User: The target is a PqqD family peptide modification chaperone from an Actinomycetes bacterium, possibly just one domain of it.

Target sequence: MNTWKADDIPAASRQAAVAGEYGRYALLNLGDLAAPPLILRDTAGQLWELIDGRRTVSELVGVVADLFGVEAEDVEGRVVEFLGELEALGLVSAA

Starting nanobody, numbered sequentially along the chain: QVQLVESGGGLVQPGRSLRLSCAASGYTFSLSDVAWYRQAPGKQRELVASINFLDITDYADSVKGRFTISRDNGKNTVYLQMNSLKPEDTAVYYCNVRSPDYWGQGTQVTVSS

Modelled complex:
């Protein structure tokens, strides 16, 4: 089951190698060497920085909404979708 | 080998509409922050509309309520729907990816009676 729930805590997968800083990251799944690195920049890079293994999905959505001055409902779907995409690539898992 | 190609510009009468398209090749828009800028003769290039990775949009005050930016990730394309066009909207319109800083070659929009 790869549906993210509000109380789940997303974190970098143990097999994820991460390079970069300040909103520019290259992520590589060490368990799938055929896959190219995922490059996260700008807003996507900022969101990656908030996936720190200490925030629930609900808290992550709230921080993102506050950062951009919008309601949580405006961004929740895309945040959850992004977490699902990263999980499918083996880059994120529930803590 | 990133290419951004704008299209959809033209000469239109005031009050009419145009839809601009920006198609990307060699680059994926779904993870990017994308913007439309415009530059009128003798003026500095100005931000018109932006859409970020989370689909949060922002607009210059001069175009709010008239222009709408949107993204179709399946077509790797960003759009600018421009309604109620005014002579003041006359400019070359550019598509931009913020980081890295890629620009299209622009498409001319001329609003004139």
């Amino acid at each position: 089951m790869n549906t993210w729930k509000a109380d789940d805590i997303p974190a970098a997968s143990r097999q994820a190698a991460v390079a970069g800083e300040y909103g520019r990251y290259a992520l590589l799944n060490l368990g799938d060497l055929a896959a190219p690195p995922l490059i996260l920049r700008d807003t996507a890079g900022q969101l990656w920085e908030l996936i720190d293994g200490r925030r629930t999905v609900s808290e992550l959505v709230g921080v993102v909404a506050d950062l951009f001055g919008v309601e949580a409902e405006d961004v929740e779907g895309r945040v959850v979708e992004f977490l699902g995409e990263l999980e499918a690539l083996g880059l994120v898992s529930a803590a | 080998q990133v290419q951004l190609v704008e299209s959809g510009g033209g000469l239109v009468q005031p009050g009419r509409s145009l839809r601009l398209s920006c198609a990307a090749s060699g680059y994926t828009f779904s993870l990017s922050d994308v913007a439309w800028y415009r530059q009128a003769p003798g003026k500095q290039r100005e931000l018109v509309a932006s859409i970020n990775f989370l689909d949060i949009t922002d607009y210059a005050d001069s175009v709010k309520g008239r222009f709408t930016i949107s993204r179709d990730n399946g077509k790797n394309t960003v759009y600018l729907q421009m309604n109620s066009l005014k002579p003041e909207d006359t400019a070359v319109y550019y598509c931009n990816v913020r980081s890295p800083d890629y620009w299209g070659q622009g498409t001319q929009v001329t609003v004139s009676s």

Expert: All structures and binding changes here are computational predictions, with no measurement to confirm them.

User: What does D33H do? The binder's Asp33, in CDR1, hydrogen-bonds to the side chain and backbone of target Thr43, but lies against the like-charged Asp42.

Expert: It is predicted to destabilize the complex, so the starting design remains the current lead. His33 only grazes Asp42 and loses both bonds to Thr43. Those bonds probably outweigh the repulsion between the two acids.

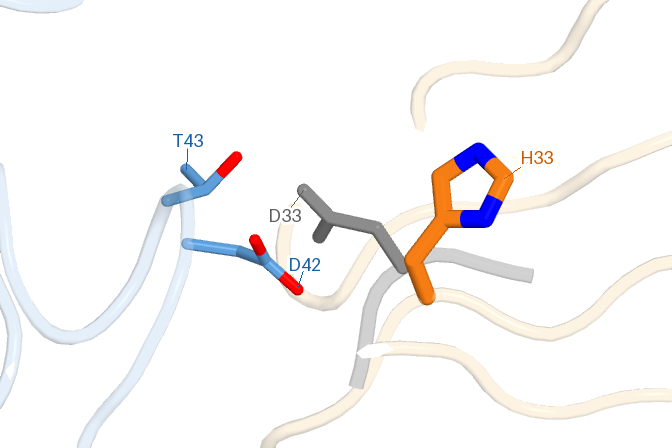
D33H beside target Asp42 and Thr43, with the old side chain gray, the new one orange and target residues blue. Only one of the repeated predictions is pictured each time, with dashes for its possible hydrogen bonds; the discussion ignores those that don't recur across predictions.

User: And L54R? The binder's Leu54, in CDR2, rests against target Thr43, Phe68, Val75 and Arg78.

Expert: The modelled interaction gets much weaker, and no reliable binding arrangement emerges. Arginine would bring a positive charge into a largely nonpolar patch beside Arg78, which is likely costly.

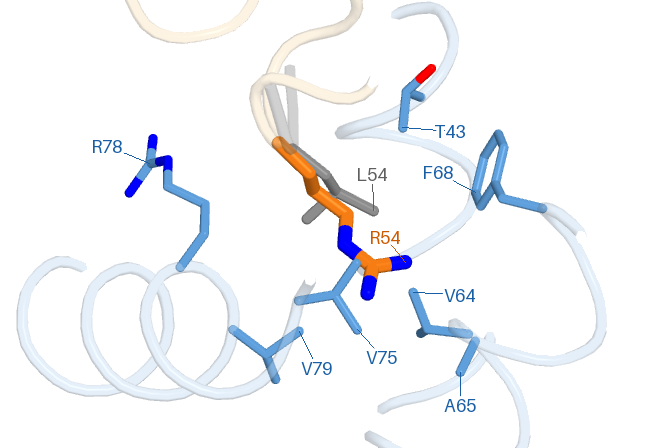
L54R overlaid on the earlier design's pose, near target Thr43, Phe68, Val75 and Arg78.

User: What about N52L + I56Y, both in CDR2? Asn52 touches target Thr43, while Ile56 sits against target Phe68, Val70 and Val75.

Expert: This variant ranks far lower, and its placement on the target is uncertain. Tyrosine may be too bulky, or leucine may be a poor substitute for asparagine, but the pair cannot separate these explanations.

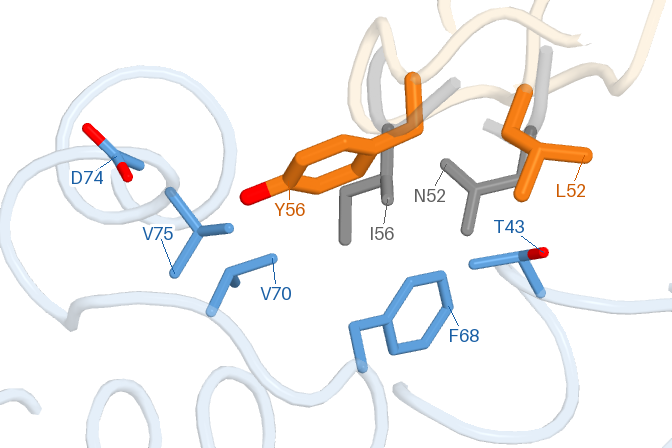
N52L + I56Y with target Thr43, Phe68, Val70 and Val75.

User: How does L54N fare, replacing the leucine that meets target Thr43, Phe68, Val75 and Arg78?

Expert: It is predicted to destabilize the complex greatly, leaving no dependable pose. Asparagine is neutral and close to leucine in size, so together with the arginine result this suggests that the position needs a hydrophobic side chain.

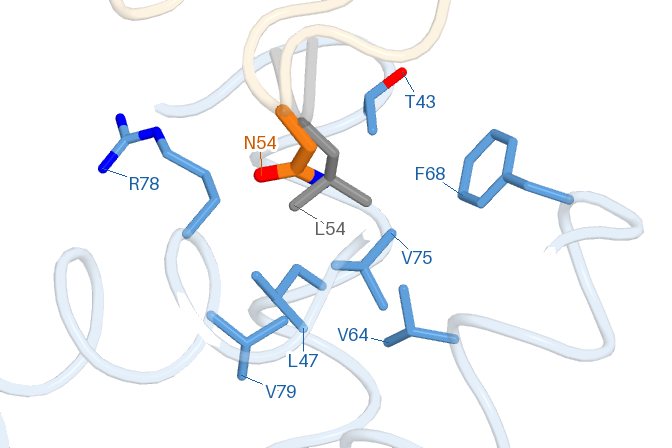
L54N overlaid on the earlier design's pose, near target Thr43, Phe68, Val75 and Arg78.

User: What happens with I56F, where the isoleucine contacts target Phe68, Val70 and Val75?

Expert: The modelled interaction gets far weaker, with no trustworthy pose. Phenylalanine is still hydrophobic, so shape is the likelier problem: a broad, rigid ring may not fit where a compact branched chain does.

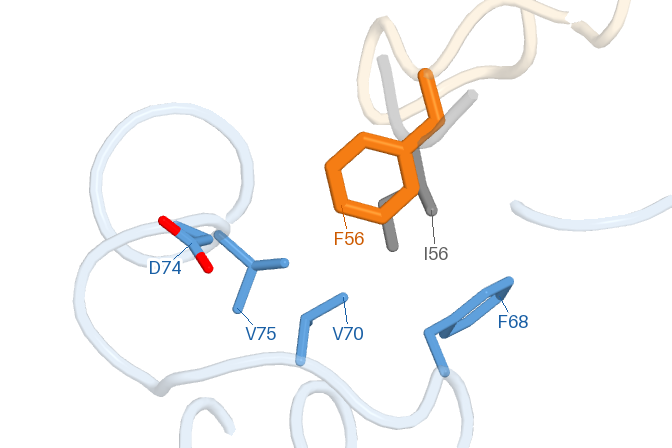
I56F near target Phe68, Val70 and Val75.

User: And F53H? The binder's Phe53, in CDR2, nestles among target Thr43, Ala44, Arg78 and Phe82, and its backbone hydrogen-bonds to Arg78.

Expert: The variant ranks much lower and cannot be placed with confidence. Histidine keeps a ring, but its polar nitrogens probably suit this mostly nonpolar site between helices poorly.

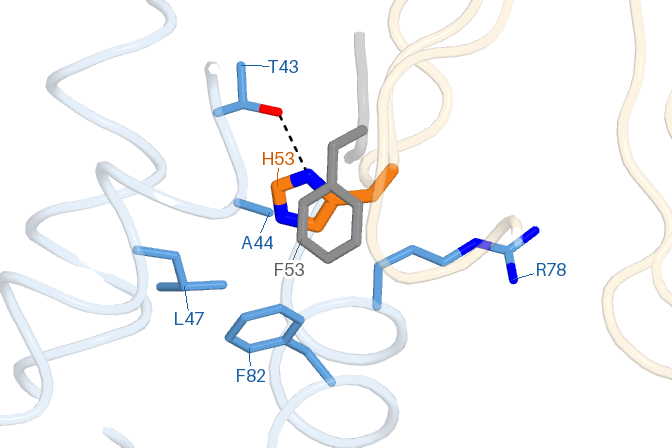
F53H among target Thr43, Ala44, Leu47, Arg78 and Phe82.

User: What does N52G do, removing the side chain that touches target Thr43?

Expert: The modelled interaction gets weaker, and the pose becomes uncertain. Glycine offers no side chain to lean on the target and may also make CDR2 too flexible.

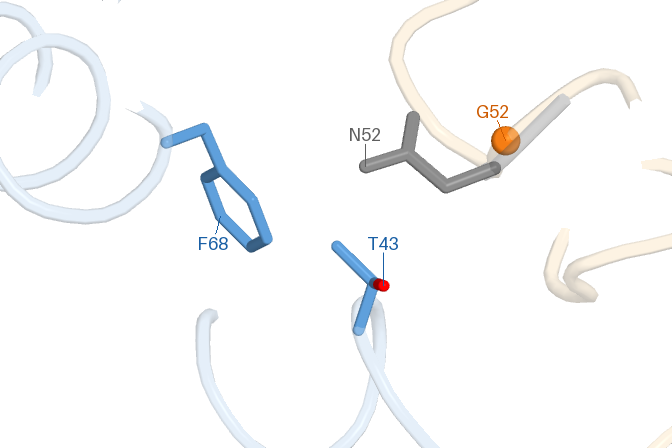
N52G near target Thr43 and Phe68.

User: What about N52L alone, at that same contact with target Thr43?

Expert: It ranks about level, so the starting design is still the current lead. Leu52 touches target Phe68 instead, apparently an even trade. Since leucine is tolerated here, I56Y becomes the likelier cause of the earlier pair's loss, in line with I56F.

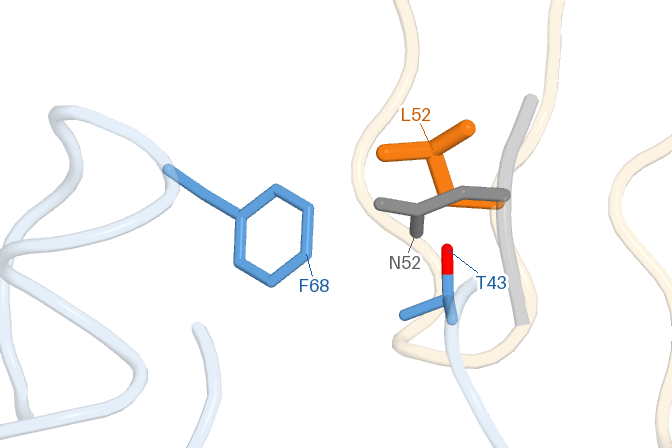
N52L near target Thr43 and Phe68.

User: How about D55T? The binder's Asp55, in CDR2, makes no consistent contact with the target.

Expert: This edit is predicted to stabilize the complex, and the variant becomes the current lead. Thr55 has no consistent contact either, so contacts do not explain the gain. A change in loop shape or the removal of a negative charge might contribute.

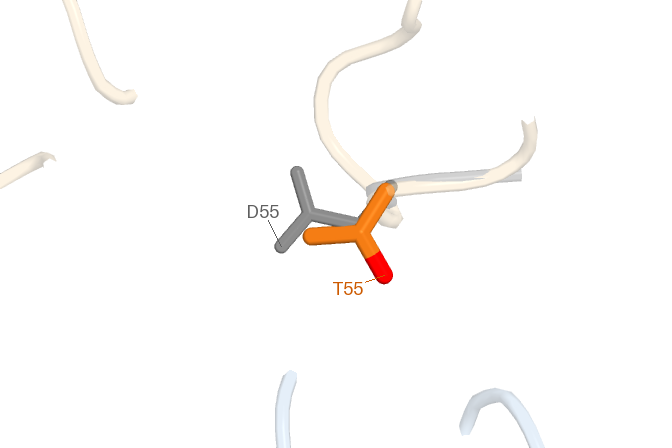
D55T, with no target residue close enough to draw.

User: And F53M? In the current lead, Phe53 touches target Thr43, Ala44, Leu47, Arg78 and Phe82, with its backbone bonded to Arg78.

Expert: The modelled interaction gets stronger, so F53M joins D55T in the current lead. Met53 stops packing against Arg78 but keeps the backbone bond and the other contacts. The binder's Leu54 now reaches target Leu47, and its Ser99 gains a hydrogen bond to Asp42. A flexible hydrophobic chain may settle into this site better than a ring.

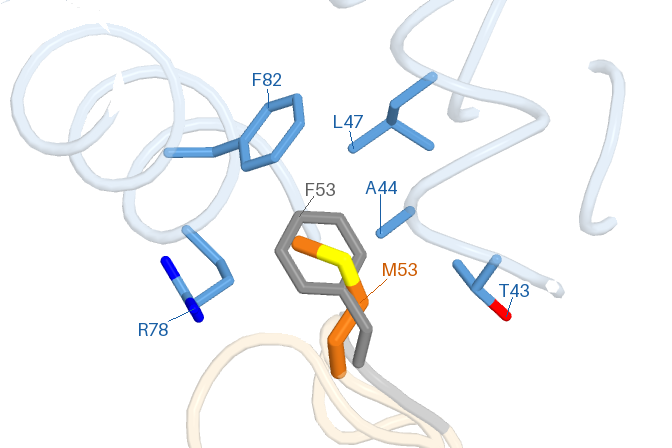
F53M among target Thr43, Ala44, Leu47, Arg78 and Phe82.

User: What comes of M53A + R98P? Met53 fills the site formed by target Thr43, Ala44, Leu47 and Phe82, while Arg98, in CDR3, only brushes target Asp42.

Expert: The pair ranks lower. Ala53 keeps Thr43 and the backbone bond to Arg78 but loses Ala44, Leu47 and Phe82, and the binder's Leu54 trades target Val75 for Val64. Pro98 still just brushes Asp42. An underfilled site is a plausible cause, though proline could also alter CDR3.

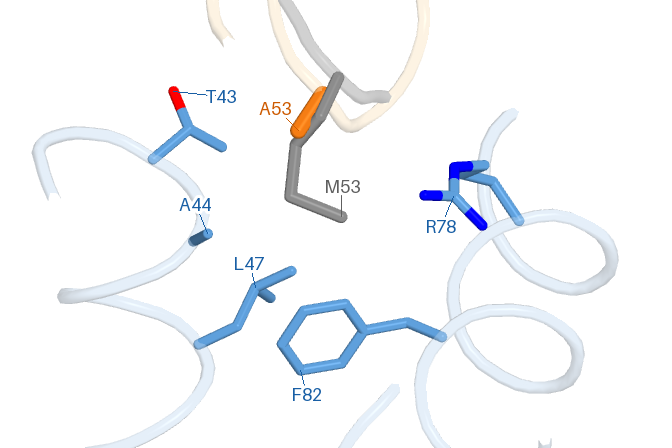
M53A among target Thr43, Ala44, Leu47, Arg78 and Phe82.

User: And M53F + I56T? Met53 occupies that same site, and Ile56 now contacts target Phe68 and Val70.

Expert: Together they are predicted to destabilize the complex sharply. Phe53 regains its packing against Arg78, Thr56 touches only Phe68, and the binder's Leu54 loses target Leu47 and Val75. Restoring phenylalanine undoes an earlier gain, and the smaller, more polar threonine probably adds to the loss.

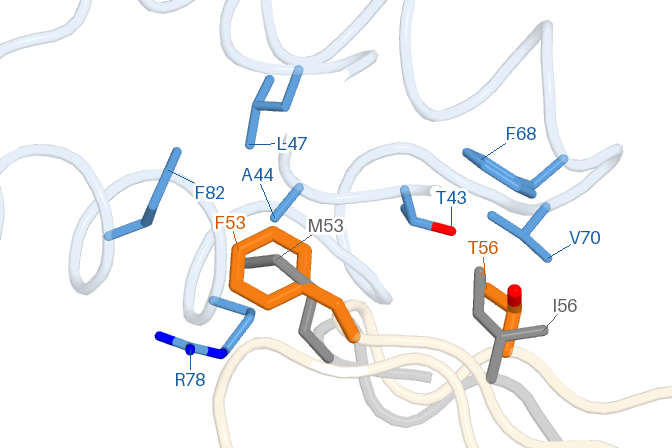
M53F + I56T with target Thr43, Leu47, Phe68, Val70, Arg78 and Phe82.

User: What does N52K do to the asparagine resting on target Thr43?

Expert: The modelled interaction gets much weaker. Lys52 moves to target Phe68, and the binder's Pro100 loses target Arg41. Leucine made the same switch to Phe68 without penalty, so lysine's charge or length is the likely trouble.

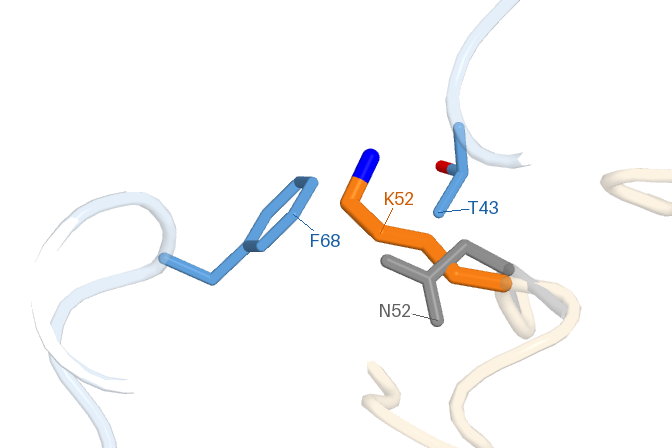
N52K near target Thr43 and Phe68.

User: How does L31M + P100S fare? Leu31, in CDR1, touches target Leu38 and Phe82, and Pro100, in CDR3, lies against target Arg41.

Expert: This variant ranks higher and becomes the current lead, carrying both edits forward. Met31 keeps Leu38 and Phe82 and extends to Glu85 and Leu86 on the target's helix, while Ser100 still lies against Arg41. Methionine's longer reach may help, as may a more flexible CDR3, but neither edit is tested alone.

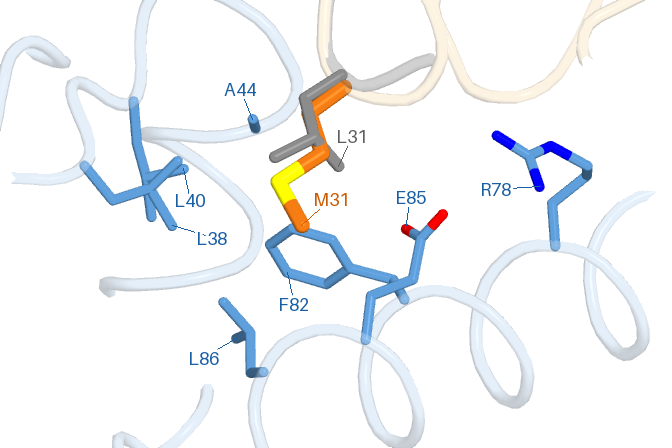
L31M among target Leu38, Phe82, Glu85 and Leu86.

User: What about Y27G + S30T in CDR1? Tyr27 hydrogen-bonds to target Arg41, and Ser30 bonds to target Glu85 and, through its backbone, to Arg78.

Expert: The modelled interaction is essentially unchanged, and the current lead stays. Thr30 preserves both bonds, presumably because it retains a hydroxyl. Gly27 loses Arg41, as do the binder's Ser100 and the backbone of Ser99. The binder's Met31 loses target Leu86, while its Thr28 gains Leu38. The lost contacts may be dispensable or offset by other changes.

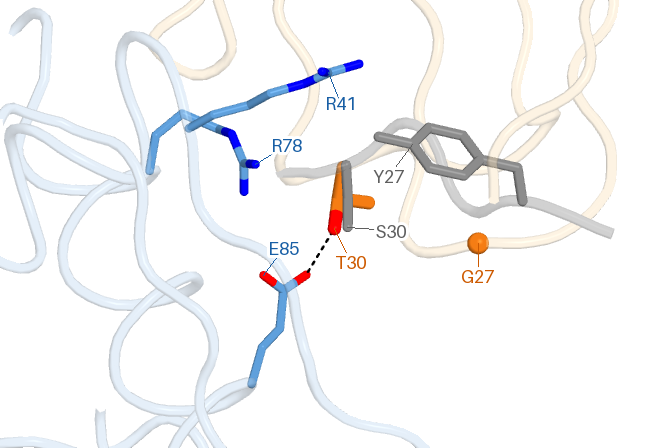
Y27G + S30T with target Arg41, Arg78 and Glu85.

User: And S30H + M53D? Ser30 bonds to target Arg78 and Glu85, and Met53 contacts target Thr43, Ala44, Leu47 and Phe82.

Expert: The pair is predicted to destabilize the complex. His30 only skims Arg78 and Glu85. Asp53 keeps its backbone bond to Arg78 and adds a salt bridge there, but gives up Ala44, Leu47 and Phe82. The binder's Leu54 gains target Val64 and Arg78, while its Ser100 loses Arg41. The salt bridge apparently cannot repay the lost packing and hydrogen bonds, though each edit's share is unknown.

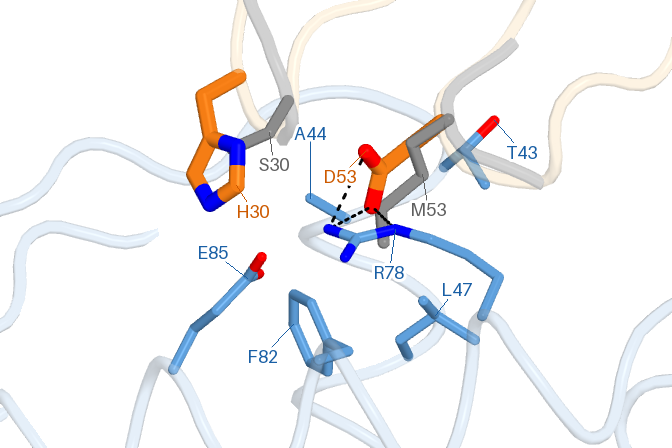
S30H + M53D with target Thr43, Ala44, Leu47, Arg78, Phe82 and Glu85.

User: What does Y102L do? The binder's Tyr102, in CDR3, makes only glancing contact with target Arg41.

Expert: It ranks about the same and is not carried forward. Leu102 has no consistent target contact, suggesting that this position contributes little to the interface.

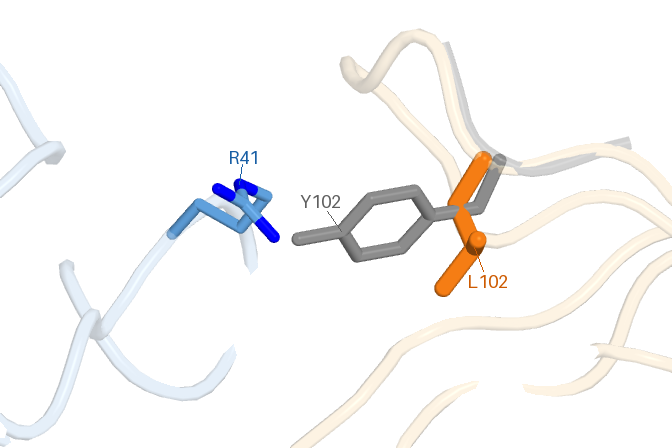
Y102L near target Arg41.

User: Which design is best overall, and what does this target want from a binder?

Expert: The best carries L31M + F53M + D55T + P100S. It ranks far higher than the starting design, and its interface is predicted with confidence.

Final sequence: QVQLVESGGGLVQPGRSLRLSCAASGYTFSMSDVAWYRQAPGKQRELVASINMLTITDYADSVKGRFTISRDNGKNTVYLQMNSLKPEDTAVYYCNVRSSDYWGQGTQVTVSS

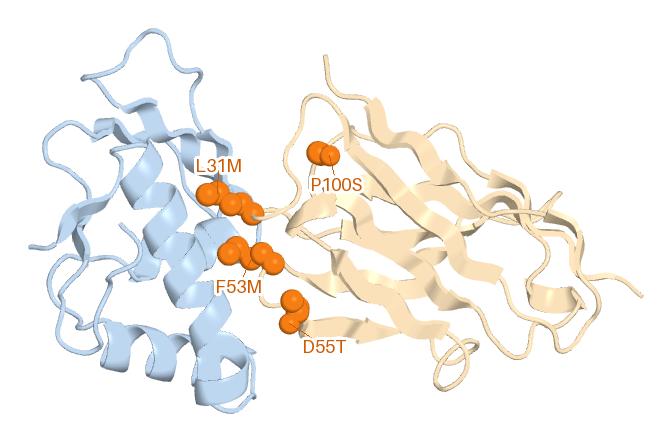
The final complex, with the target pale blue, the binder pale orange and side chains that differ from the start shown as orange spheres.

The predictions favor a well-fitted hydrophobic CDR2 against the target's helices. Binder position 53 does best with methionine, spanning target Thr43, Ala44, Leu47 and Phe82 while its backbone bonds to Arg78. Position 54 favors leucine against target Leu47, Phe68 and Val75, and position 56 favors isoleucine against Phe68 and Val70. Position 52 accepts asparagine or leucine, and threonine outranks aspartate at 55 for reasons the contacts leave open.

Around this core, the predictions favor the binder's Asp33 bonding to target Thr43, and a small hydroxyl side chain at 30 bonding to target Glu85. The binder's Met31, against target Leu38 and Phe82, and its Ser100, against Arg41, are supported only as a pair. Binder positions 27 and 102 look more forgiving.

The predictions argue against polar or charged side chains at binder positions 53 and 54, aromatic rings at 56, glycine or lysine at 52, and histidine at 33. Shrinking 53 or 56 also looks unfavorable, though that evidence comes only from paired edits.